# Side-chain swaps in a minibinder against a Haloarcula DUF7344 protein

The target was a DUF7344 domain-containing protein from Haloarcula.

Target sequence: MNQHEQPAKTPQLSSEQLDTLLRALAAEPRRMIYTYLAEHDSATIAELTDVVVGWTKARGRATDACNWDETRTALHHRHLPVLAAAGIVSYDADQQTATLVSLPPSTAEVLATILELDGETDHGD

Starting minibinder sequence: MSEDFLSPRLRRKLRRQRKDPVKHRRFLKAADFLRRMAKKLGGTDEEIAELQEAVFKVIFPGA

Predicted starting complex, target first:
């Protein structure tokens, strides 16, 4: 019950690892991408772009001029690389496919908690 | 993937686009996911329909 069976306890994220995950999920598009992949395991960048554009328009956060191509470019050059650098998504630019990374349970629990809080902390006051 | 969650109007519009099966499947995946997300946040059926119409226009421009 001591240090030896800290096993799955490598579940303890370092401060740097936690900062990395929080930064990776600090933008709404990246939270949408991750939530989508958590349900579907993999998706093409086109599929992810559809979701992000649809959500952005529905919430009134973008003008009608915020188009699919601009969003796709942002996913390809920024959002998917950020998620990949955090180790939570694998992005194959040649196949244009993103896949959920199989994560240690502790990491998966942190991500699930962040995403639940996002859903609950939607500003309803 | 079932179309049952779509309004009759959107189902009809989508069926006219069956010549492009890749885009058809993309629309169904996005529309269903966004519906579920919007419902979690208290979205109304009208808000969900608007969101799905917006996605439809993005995937099938000019339709």

All structures were computed rather than measured, as was every verdict on whether a swap strengthened, weakened or maintained binding.

## The middle of helix 2 and the loop beyond it

The first mutant carried Phe33→Val in the binder's second helix. In the starting design, which served as the initial baseline, the phenylalanine lay against Thr35, Tyr36, Glu39 and Val51 of the target. Predicted affinity fell sharply. The mutant could not be placed on the target with confidence, so there were no new contacts to interpret. Valine is hydrophobic too, but it was probably too short to cover the same surface, and its branched side chain is less suited to a helix.

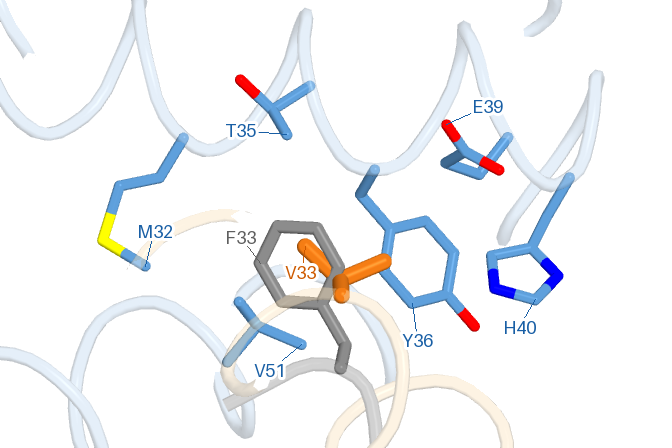
Phe33→Val, with the old side chain in gray, the new one in orange and target residues, including Thr35, Tyr36, Glu39 and Val51, in blue. Dashes in these pictures mark polar contacts in a single prediction; the description keeps to bonds found in a majority of the models.

Phe33→Trp put a larger aromatic group in place of the ring that touched those same target residues. This mutant was also predicted to bind far more weakly than the baseline, and it gave no reliable model of the complex. Read alongside valine, the result suggested a site sensitive to size and shape, where hydrophobic or aromatic character alone was not enough.

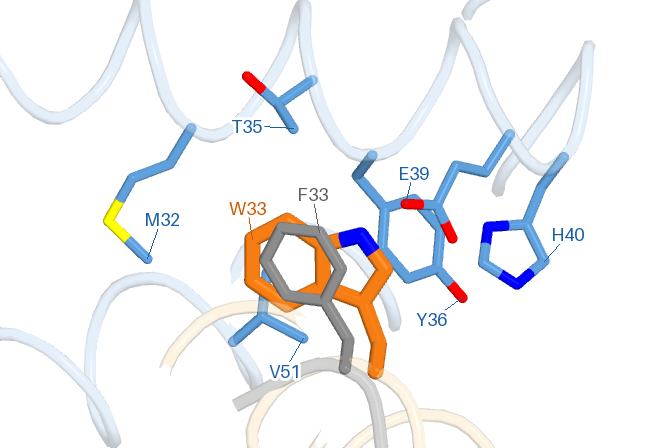
Phe33→Trp among the target's Met32, Thr35, Tyr36, Glu39, His40 and Val51.

Gly43→Trp changed the loop between binder helices 2 and 3, where the glycine had no lasting contact with the target. The modelled interface improved greatly, and this mutant became the baseline. The tryptophan rested against the target's Trp55 and Ala58, while binder Val58 gained a contact with target Lys57. The likely benefit was added buried surface: glycine has no side chain, whereas a broad indole ring could extend the hydrophobic cluster that the binder already formed around target Trp55.

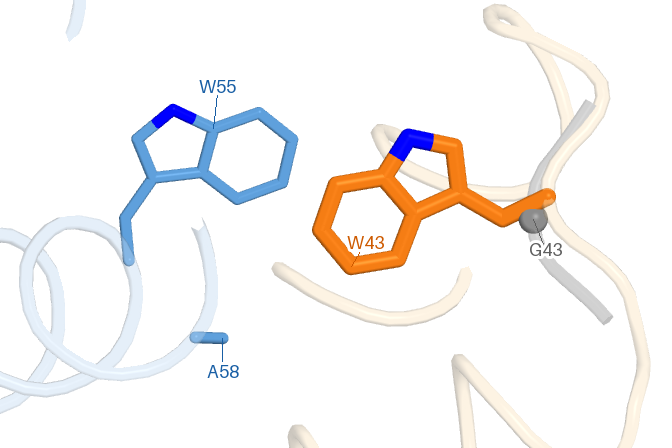
Gly43→Trp beside Trp55 and Ala58 of the target.

Phe33→Val was then made with Trp43 in place, again removing the ring that met the target's Thr35, Tyr36, Glu39 and Val51. The swap was predicted to be severely damaging, and the binder's position became uncertain. The added loop contact apparently could not compensate for the loss of the phenylalanine.

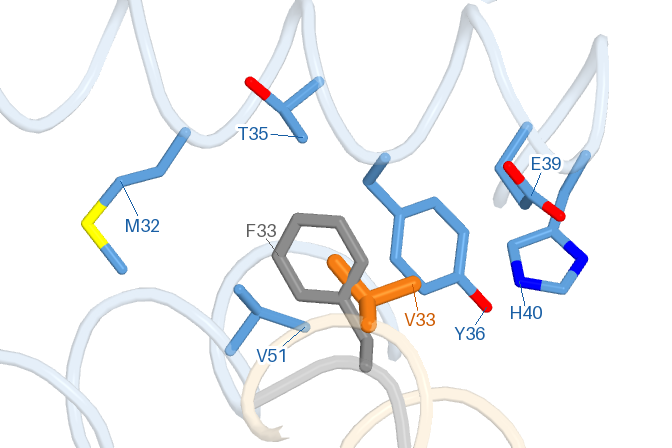
Phe33→Val in the Trp43 binder, with target residues including Thr35, Tyr36, Glu39 and Val51.

One position along helix 2, Leu34→Val shortened a side chain that nestled against target Val51, Gly54 and Trp55. The modelled interface deteriorated badly, and no dependable bound arrangement emerged. A glycine in a target helix often leaves a shallow hollow for a partner's side chain to fill. Leucine may have had the reach to do so at Gly54, while valine, which branches next to the backbone, did not.

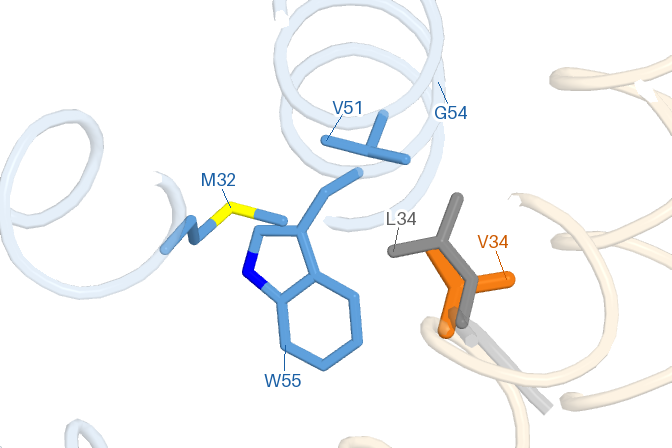
Leu34→Val with the target's Met32, Val51, Gly54 and Trp55.

## Near the ends of the binder

Phe5→Ser replaced an aromatic residue with a small polar one in a loop near the binder's N-terminus. Phe5 made no consistent contact with the target. Predicted affinity fell, and the baseline was kept. Serine did not engage the target either, but binder Leu34 lost its contact with target Gly54. The contacts did not explain how this came about, though an indirect effect on the binder's own structure was possible.

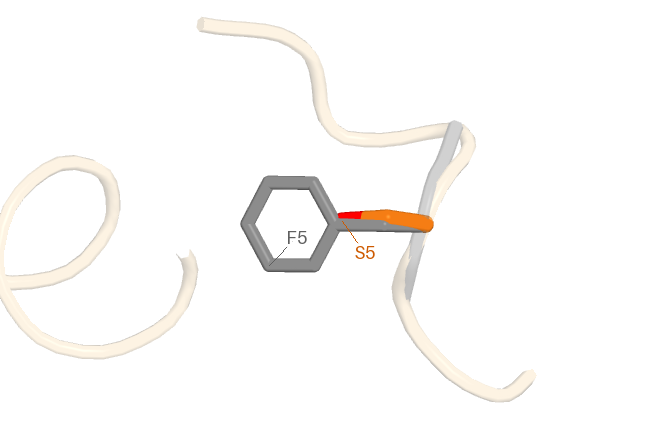
Phe5→Ser, with no target residue near enough to be drawn.

Toward the other end, in helix 3, Ile59→Tyr altered a residue that leaned on the target's Asp50. The mutant was predicted to bind much more weakly, and its placement on the target was unresolved. Target Asp50 also formed a salt bridge with binder Arg26, so a long, rigid tyrosine may have crowded that pairing or simply failed to fit where isoleucine had.

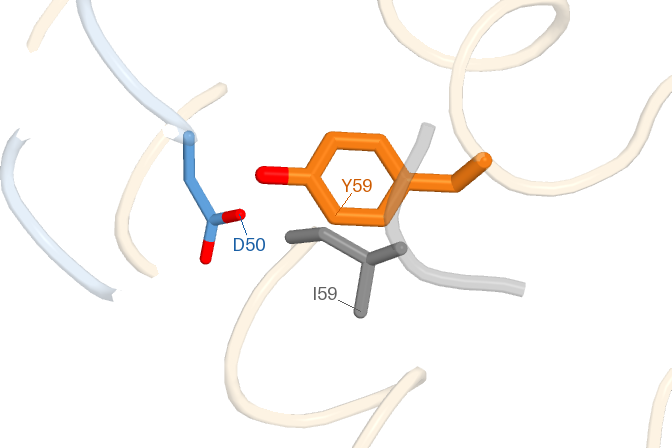
Ile59→Tyr next to target Asp50.

## The charged residues of helix 2

Arg36→Lys exchanged one positive side chain for another at a binder position that formed a salt bridge with target Glu39. Predicted affinity rose, and Lys36 joined Trp43 in the baseline. The lysine kept the salt bridge, while binder Phe33 no longer touched Glu39. With no contact gained, the cause was unclear. Perhaps the slimmer lysine let the glutamate settle more comfortably.

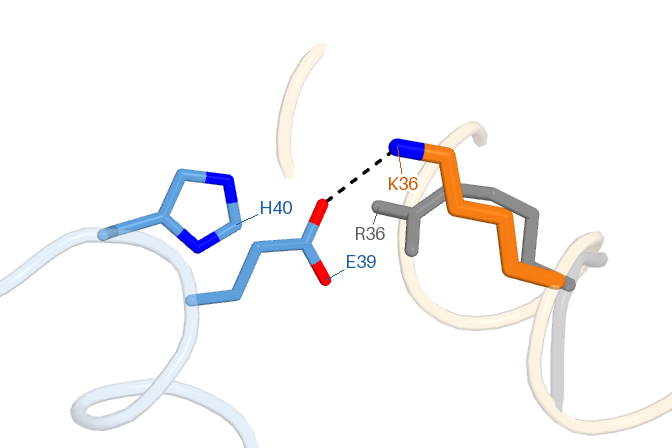
Arg36→Lys with Glu39 and His40 of the target.

Arg26→Lys made the same exchange earlier in the helix, where the arginine lay against target Ala46 and paired with Asp50. Here it was predicted to be highly damaging, leaving no trustworthy picture of the complex. Since the charge was preserved, the site probably depended on arginine's longer reach or on its flat guanidinium group, which can hydrogen-bond to both oxygens of a carboxylate. Whether a swap is conservative depends on its surroundings.

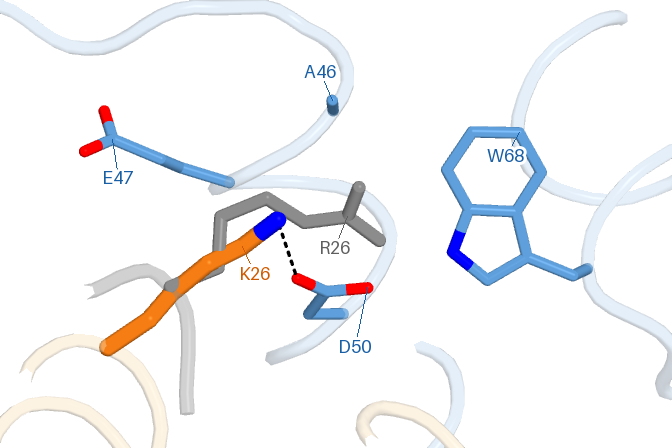
Arg26→Lys near the target's Ala46, Glu47, Asp50 and Trp68.

With Arg26→Tyr, an uncharged aromatic residue replaced that partner of target Ala46 and Asp50. Predicted affinity dropped steeply, and again the binder could not be positioned reliably. Tyrosine offered bulk without charge, and lysine had offered charge without the same shape, so the position seemed to need the combination found in arginine.

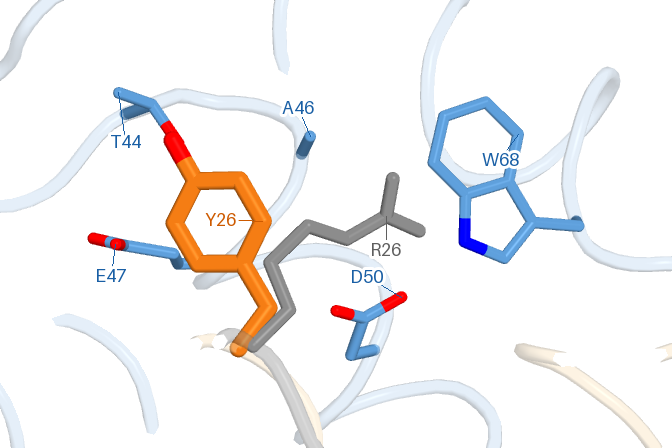
Arg26→Tyr laid onto the earlier design's pose, with target Thr44, Ala46, Glu47, Asp50 and Trp68.

Lys40→Tyr lay toward the far end of helix 2, where the lysine had no stable target partner in this baseline. The modelled interface deteriorated markedly, so lysine stayed. The tyrosine only grazed target Glu116, which did little to explain so large an effect. Losing a positive charge near an acidic surface may have contributed, but that alone was a doubtful explanation, and the bulky ring itself may have been poorly accommodated.

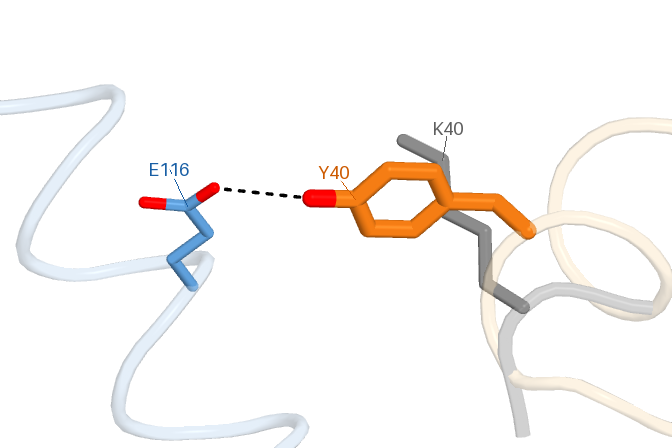
Lys40→Tyr and the target's Glu116.

## Helix 3 and the flanks of helix 2

Ala54→Ile enlarged a side chain in binder helix 3 that only brushed the target's Gly54 and Lys57. The mutant was predicted to bind more tightly and became the baseline, now carrying Trp43, Lys36 and Ile54. The isoleucine sat against target Lys57 and Ala58, although binder Val58 lost its contact with target Trp68. The larger group probably filled space that alanine had left open. A lysine on the target can suit such a neighbor, because its charge sits at the tip of a long hydrocarbon chain.

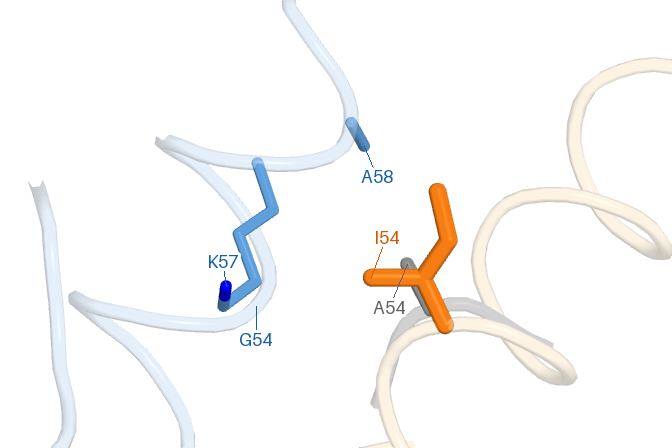
Ala54→Ile facing target Gly54, Lys57 and Ala58.

Back in helix 2, Lys29→Met put a neutral side chain of similar length in place of a lysine that formed a salt bridge with target Glu47. Predicted affinity was essentially unchanged, and the baseline kept Lys29. The methionine lay against target His40 instead. Either this contact offset the lost salt bridge, or the bridge had contributed little, as is common for charge pairs exposed to water.

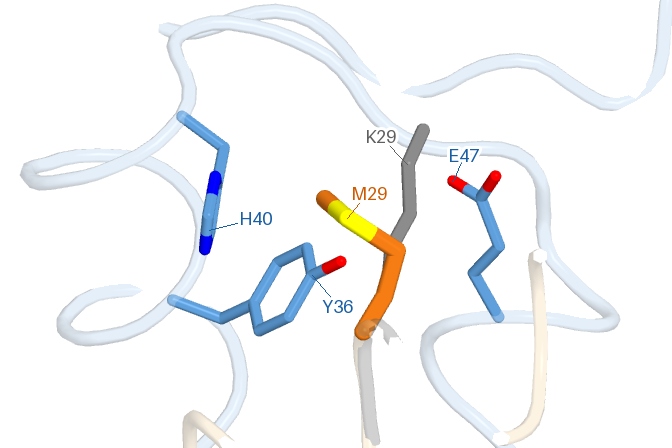
Lys29→Met with the target's Tyr36, His40 and Glu47.

Lys40→Gln returned to a binder position that, in the current baseline, made a backbone hydrogen bond with target His123. The swap was predicted to be tolerated, with no clear gain, and was not carried forward. Glutamine held no persistent contact with the target. Elsewhere, binder Phe33 picked up target His40, and binder Leu41 lost target Asp122. The charge at position 40 thus appeared dispensable, pointing to tyrosine's size or shape as the earlier problem, although the two mutants came from different baselines.

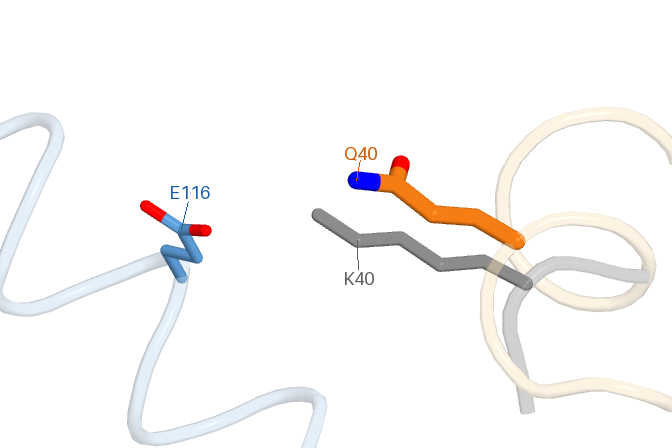
Lys40→Gln shown with target Glu116.

Ile59→Tyr was repeated now that Lys36 and Ile54 were present, with the original isoleucine still touching target Asp50. Once more, predicted affinity fell a long way, and the model offered no convincing bound position. The same outcome in two backgrounds suggested a local mismatch between tyrosine and this site.

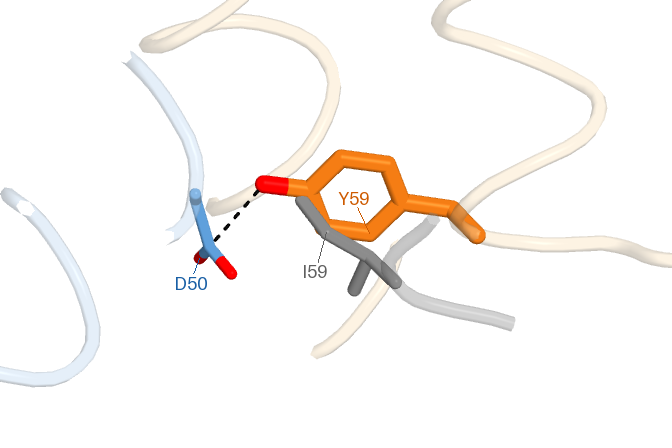
Ile59→Tyr in the binder carrying Lys36, Trp43 and Ile54, beside target Asp50.

Ile54→Val trimmed one carbon from the binder side chain that met target Lys57 and Ala58. The modelled interface held about level, and isoleucine was retained. Valine reached the same target residues, which suggested that a branched hydrophobic group larger than alanine was sufficient and that isoleucine's extra carbon added little.

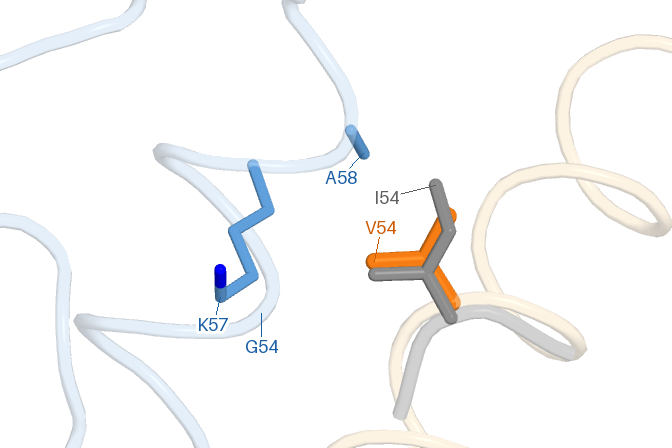
Ile54→Val with Gly54, Lys57 and Ala58 of the target.

## The interface as a whole

The best design of the series combined Arg36→Lys, Gly43→Trp and Ala54→Ile. It was predicted to bind far more tightly than the starting design, and its interface was modelled with confidence.

Its sequence: MSEDFLSPRLRRKLRRQRKDPVKHRRFLKAADFLRKMAKKLGWTDEEIAELQEIVFKVIFPGA

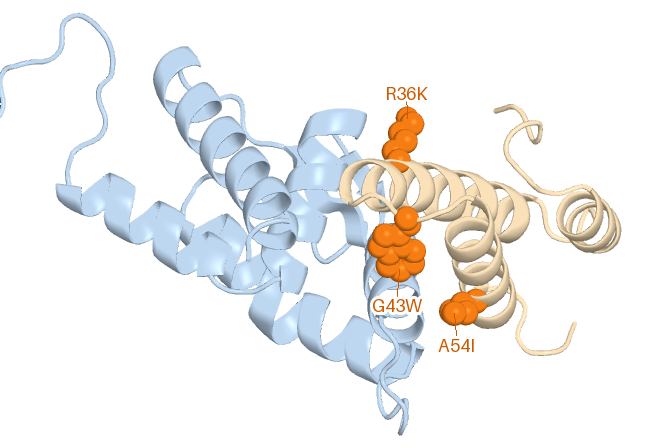
The whole final complex, with the target in pale blue, the binder in pale orange and the side chains that differ from the start as orange spheres.

The predictions favored a binder that surrounded the target's Trp55 with hydrophobic side chains. Binder Leu34, Met37, Leu41, Trp43 and Leu51 all touched it, although positions 37, 41 and 51 were never varied. The largest predicted gain came from tryptophan at loop position 43, which in the final model also reached target Ala58 and Arg59. Nearby, binder position 54 was best served by isoleucine or valine against target Lys57 and Ala58. Other binder sites appeared to need a close fit: phenylalanine at 33 against target Thr35, Tyr36 and Val51, leucine at 34 over target Gly54, and isoleucine at 59 beside target Asp50.

The target's acidic residues were met by positive side chains, with different preferences at each. The predictions favored arginine at binder position 26 for target Asp50 and lysine at 36 for target Glu39, whereas the binder's Lys29 could give way to methionine, or its Lys40 to glutamine, with little effect. They argued strongly against valine at 33 or 34, tryptophan at 33, lysine at 26, and tyrosine at 26, 40 or 59. They also favored phenylalanine over serine at binder position 5, even though it lay outside the modelled interface.